# Editing a minibinder against a bacterial cytidine deaminase

Target, a bacterial cytidine deaminase: MNTTLSFIKLASEIRVKAYAPYSRHRVGACLVTQDDHIFLGVNVENCSFPLGVCAERVAIYKAVSEGYLKFKKLVLVTGNEEISAPCGGCRQVIREFAPDLEIIVANPKNLYKTFFLKDLLPHAFSPESYLKGQDPSS

Starting binder: QSLYEVAQEKLAELRRLVRNDPGAPASWHRRAESLRDRLNRVDPDDYDAVMDVFMEIMELKDEVQ

All structures and binding changes here were computed, with each variant judged by its predicted interface, and none was measured.

## V6K and Y47F

With V6K and Y47F, predicted binding went down sharply from the starting design. Binder V6, in helix 1, had packed against target L10 and I38, while binder Y47, in helix 3, had rested on target D36. The variant could not be placed reliably on the target. A charged lysine between two hydrophobic side chains may have been costly, but so may the loss of the tyrosine hydroxyl.

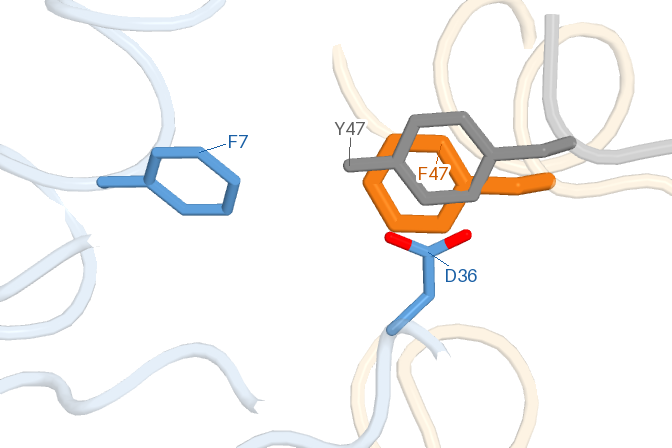
Binder Y47F beside target F7 and D36, with the old side chain gray, the new one orange and target residues blue. The close-ups each come from a single predicted structure, whose polar contacts are dashed; the discussion ignores those that don't recur across predictions.

## Q1M

The predicted call for Q1M was essentially no change, and the edit was not kept. Q1, at the binder's N-terminus, formed a backbone-to-backbone hydrogen bond with I38 in a target strand, and methionine preserved it. Such a bond uses no side-chain atoms, which probably explains the tolerance.

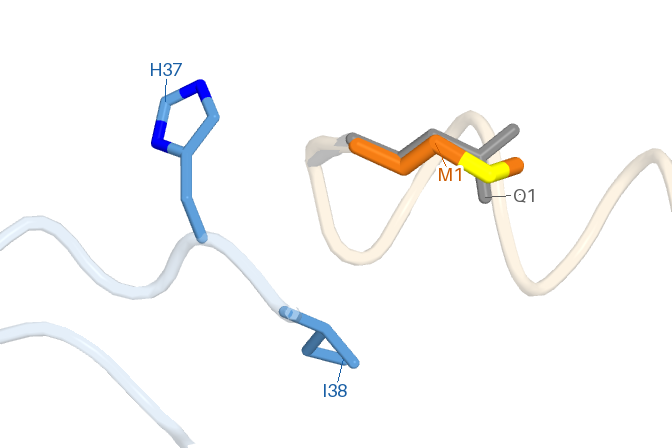
Binder Q1M beside target H37 and I38.

## Q1H and Y47L

With Q1H and Y47L introduced, modelled affinity fell far below that of the starting design, and the binder's position became uncertain. Histidine could in principle have kept the backbone bond to target I38, whereas leucine removed the aromatic ring that lay against target D36. That made Y47L the likelier cause, although it was not tested alone.

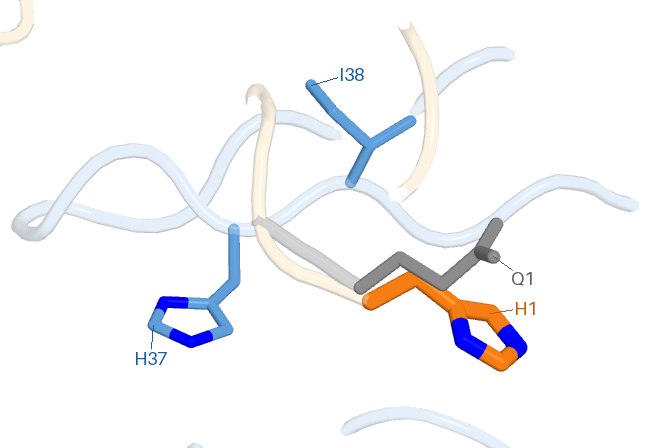
Binder Q1H beside target H37 and I38.

## F54Y

Incorporating F54Y greatly reduced predicted affinity. Binder F54, in helix 3, had packed on S6 of a target helix, and with tyrosine no dependable complex emerged. The only chemical difference was a hydroxyl, suggesting that the site lacked either room or a hydrogen-bond partner for it.

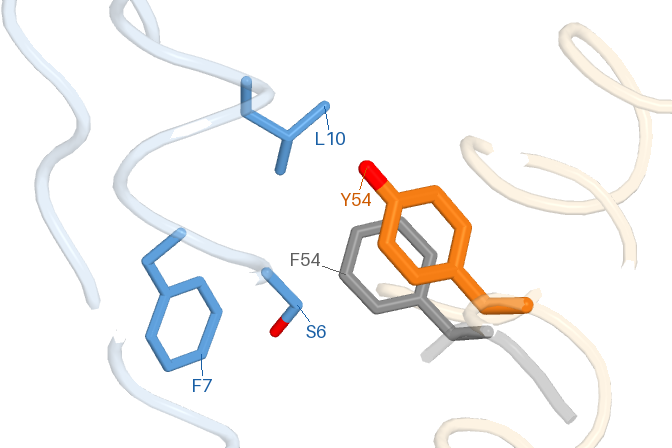
Binder F54Y among target S6, F7 and L10.

## E13D and E59F

For E13D with E59F, predicted binding dropped steeply. Binder E13, in helix 1, had sat near the target's own E13, and aspartate shortened the side chain without removing that like charge. Binder E59, in helix 3, had only grazed target M1 before becoming a bulky aromatic. With no trustworthy arrangement of the two chains, the contacts could not explain the loss.

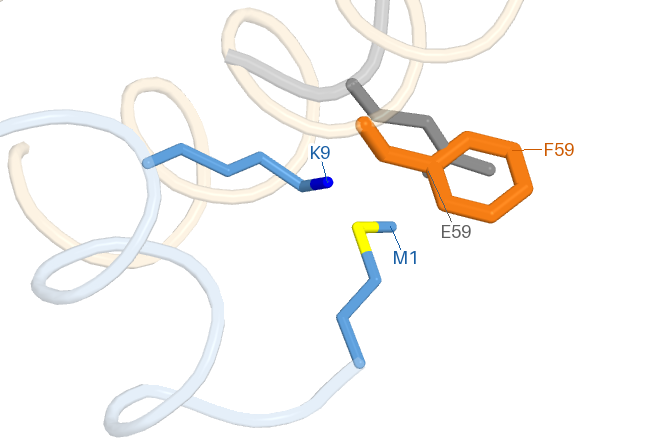
Binder E59F near target M1 and K9.

## Q1R and V6T

The computed verdict on Q1R with V6T was roughly no change, so neither was carried forward. Arginine kept the backbone bond to target I38. Threonine, branched and close to valine in size, still packed on target L10 and I38, suggesting that shape mattered here.

Elsewhere, binder L3 gained a backbone hydrogen bond to target D36 and binder F54 reached target L10, while binder D62 stopped packing on target K9.

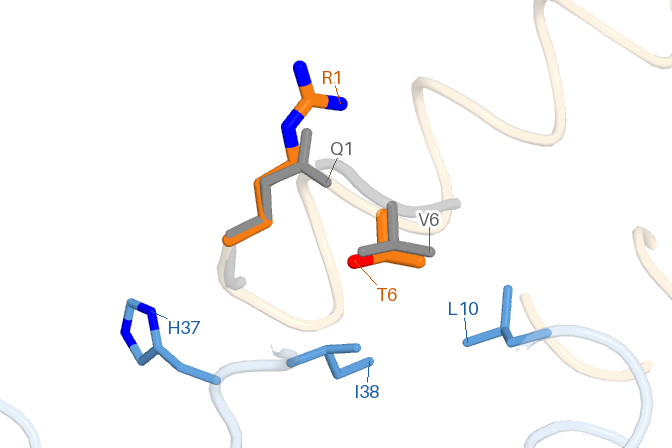
Binder Q1R and V6T with target L10, H37 and I38.

## V6I and Y47M

With V6I and Y47M in place, predicted affinity fell, and the binding geometry was left in doubt. Isoleucine added a carbon where valine had fitted against target L10 and I38. Methionine replaced the ring on target D36 with a flexible chain. Either crowding or the missing tyrosine could have been responsible.

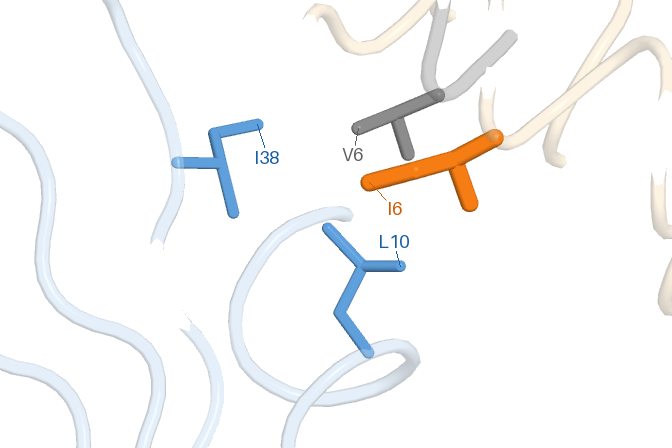
Binder V6I beside target L10 and I38.

## K61M

Incorporating K61M reduced modelled affinity. Binder K61, in helix 3, had formed a salt bridge with target E13. Methionine has a similar reach but no charge, and the variant found no convincing placement. The lysine probably mattered as a partner for that glutamate, especially with the binder's own acidic E13 nearby.

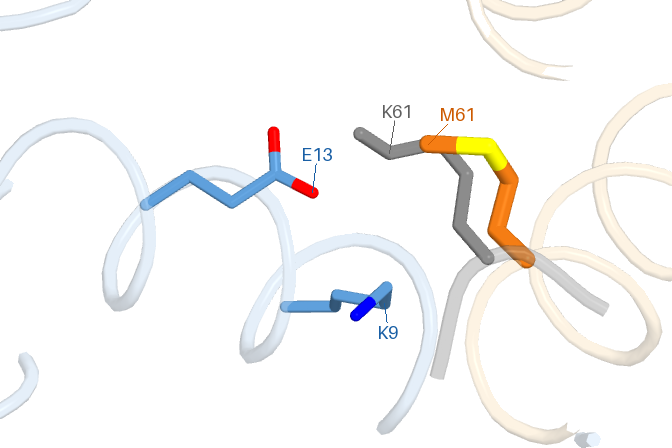
Binder K61M near target K9 and E13.

## L3F

On L3F, predicted binding went down a long way. Binder L3, in helix 1, had made only glancing contact with target F7, D36 and I38. Phenylalanine yielded no reliable complex, so the light contact may have concealed a space too tight for a rigid ring.

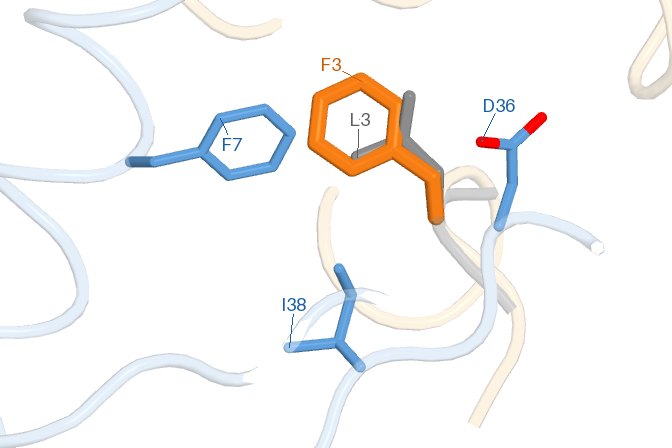
Binder L3F among target F7, D36 and I38.

## M55W

The predicted call for M55W was a large loss. Binder M55, in helix 3, had lain against target N2 and T3, where the target's N-terminal loop enters a helix. The tryptophan variant could not be docked with any certainty. Its broad indole was probably too bulky for this spot among small polar residues.

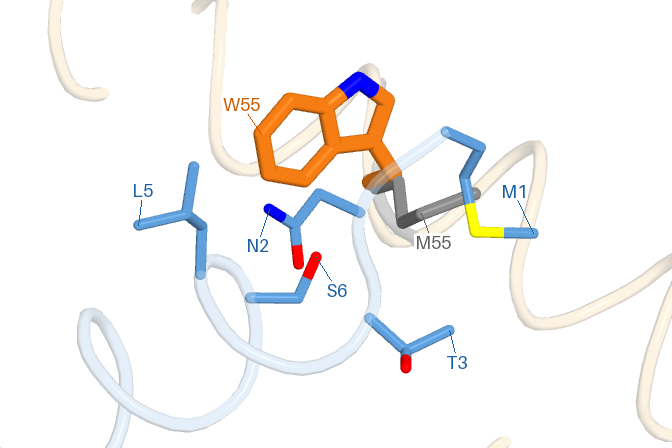
Binder M55W with target M1, N2, T3, L5 and S6.

## P44E and M55N

With P44E and M55N introduced, predicted affinity rose greatly, and this became the best design so far. Position 44, in a binder loop, had no consistent target contact as either proline or glutamate. At position 55, methionine's packing on target N2 and T3 gave way to an asparagine that touched target M1 and hydrogen-bonded to target T3 and S6.

A small amide suits those hydroxyl-bearing residues, making M55N the more plausible contributor, though the edits were never separated. Binder L3 also gained a backbone bond to target D36, and binder F54 reached target L10. Both contacts had appeared with Q1R and V6T without a predicted benefit. All later designs carried P44E and M55N.

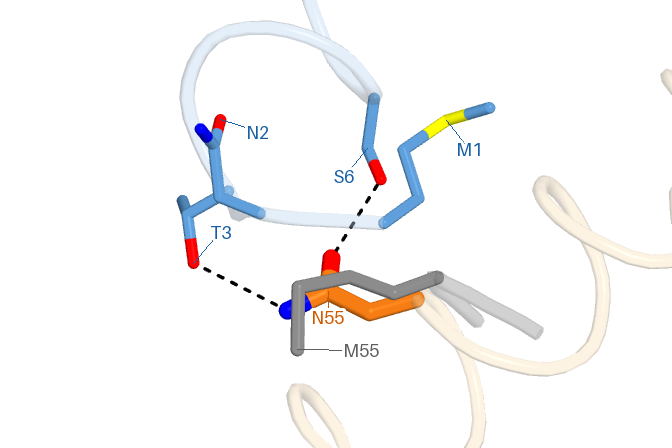
Binder M55N with target M1, N2, T3 and S6.

## Q1T and F54N

Incorporating Q1T and F54N cut predicted affinity severely relative to the best design so far, and left no credible bound arrangement. Binder Q1 had held target I38 through its backbone, a role threonine could in principle fill. Binder F54 had covered target S6 and L10, and a small polar asparagine could hardly replace that surface. F54N was thus the stronger suspect, though not isolated.

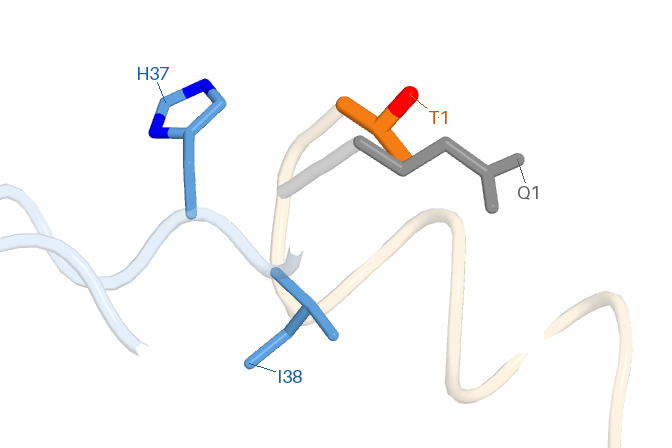
Binder Q1T beside target H37 and I38, with the variant laid onto the earlier design's pose.

## K10L and D62F

For K10L with D62F, modelled binding went down heavily. In binder helix 1, leucine kept K10's packing on target L10 but lost its salt bridge to target E13. In helix 3, D62 had touched target M1 and paired with target K9, whereas phenylalanine merely packed on K9.

Binder F54 picked up target F7, and binder V6 lost target L10. Hydrophobic contact apparently could not make up for two lost charge pairs, though each edit's share was unknown.

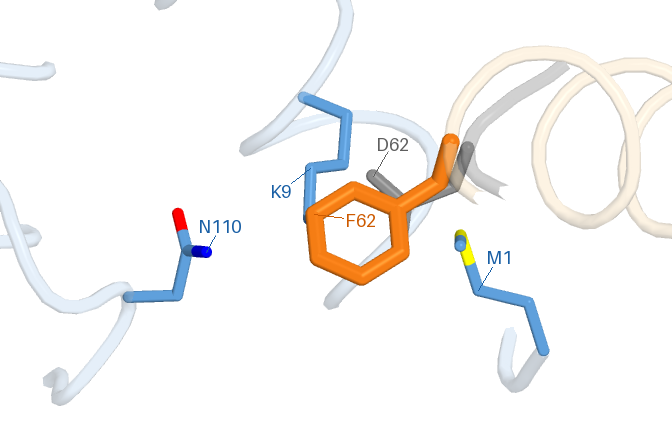
Binder D62F with target M1, K9 and N110.

## Q1N and K61P

The computed result for Q1N with K61P was a major loss. Asparagine retained the backbone bond to target I38. Proline gave up the salt bridge to target E13, only brushed target K9, and may have distorted binder helix 3. The two E13 residues were no longer close, but that did not rescue the design. Together with K61M, this pointed to the value of the lysine.

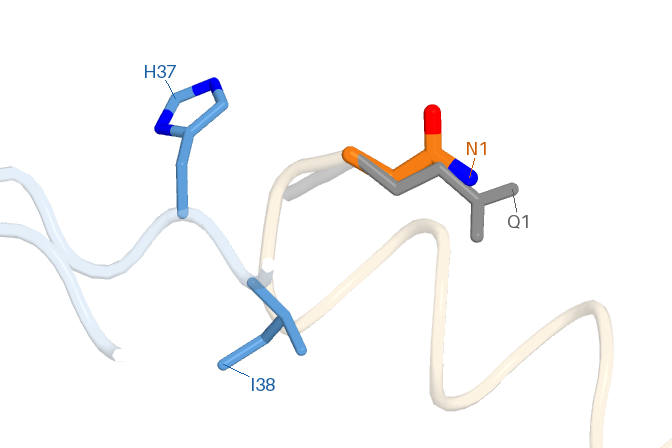
Binder Q1N beside target H37 and I38.

## Q1E and E13Q

With Q1E and E13Q introduced, expected affinity fell sharply, and the complex became too uncertain to interpret. Q1E put a negative charge on the residue bonded to target I38, while E13Q removed one from beside target E13. Relieving that repulsion might have seemed helpful, and the earlier contacts did not account for the outcome.

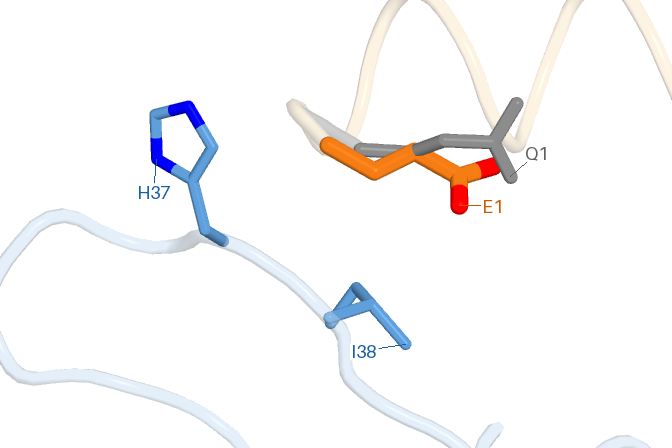
Binder Q1E beside target H37 and I38, with the variant laid onto the earlier design's pose.

## L3V

Incorporating L3V boosted predicted affinity over the best design so far, and the edit was kept. Valine preserved leucine's backbone hydrogen bond to target D36 and added packing on target D36 and I38. Binder F54 also extended its contact to target F7. The shorter, branched side chain probably let the binder settle more snugly against the strand, consistent with the predicted loss from the larger phenylalanine.

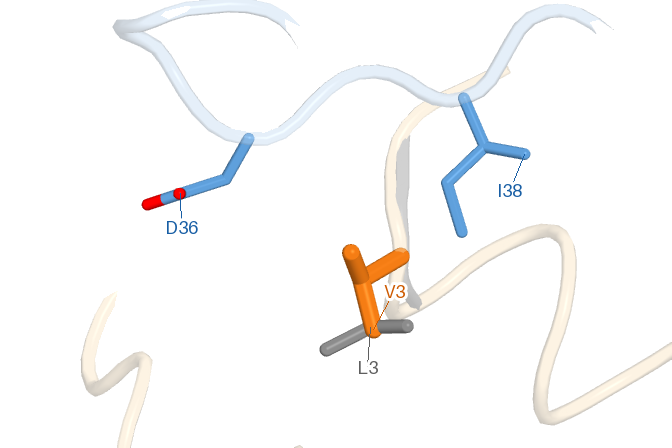
Binder L3V beside target D36 and I38.

## The final design

The best design overall carried L3V, P44E and M55N. It had a confidently modelled interface and was predicted to bind far better than the starting design.

Final binder: QSVYEVAQEKLAELRRLVRNDPGAPASWHRRAESLRDRLNRVDEDDYDAVMDVFNEIMELKDEVQ

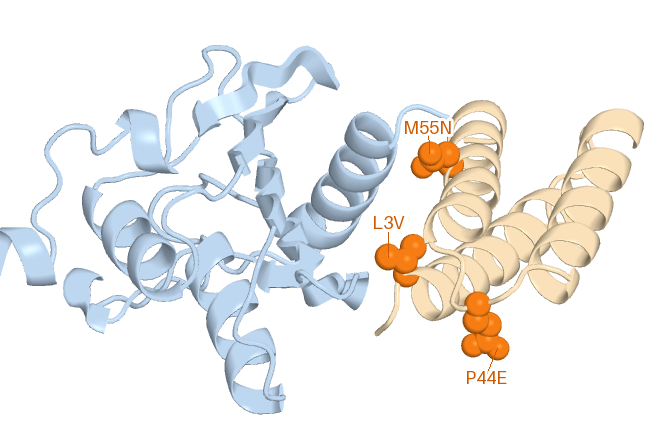
The whole final complex, with the target pale blue, the binder pale orange and the side chains that differ from the start as orange spheres.

## What this target wants from a binder

Along the target strand from D36 to I38, the predictions favored backbone hydrogen bonds from binder positions 1 and 3, with compact, branched side chains at 3 and 6. Valine suited both, and threonine at 6 was tolerated alongside Q1R. Position 1 also accepted methionine or, in that pair, arginine.

Against the target's N-terminal helix, they favored phenylalanine at binder 54, covering target S6, F7 and L10, with binder M51 and M58 packing nearby. A small hydrogen-bonding side chain at 55 appeared to suit target T3 and S6, although asparagine was only tested with P44E. They also favored keeping the charge pairs: binder K10 and K61 with target E13, and binder D62 with target K9.

The predictions argued against large aromatics at binder 3 or 55, polar replacements at 54, and trading salt bridges for hydrophobic contact. Every design that altered binder Y47 or E13 also had weaker predicted binding, but each carried a second edit, so the case for preserving those two was less certain.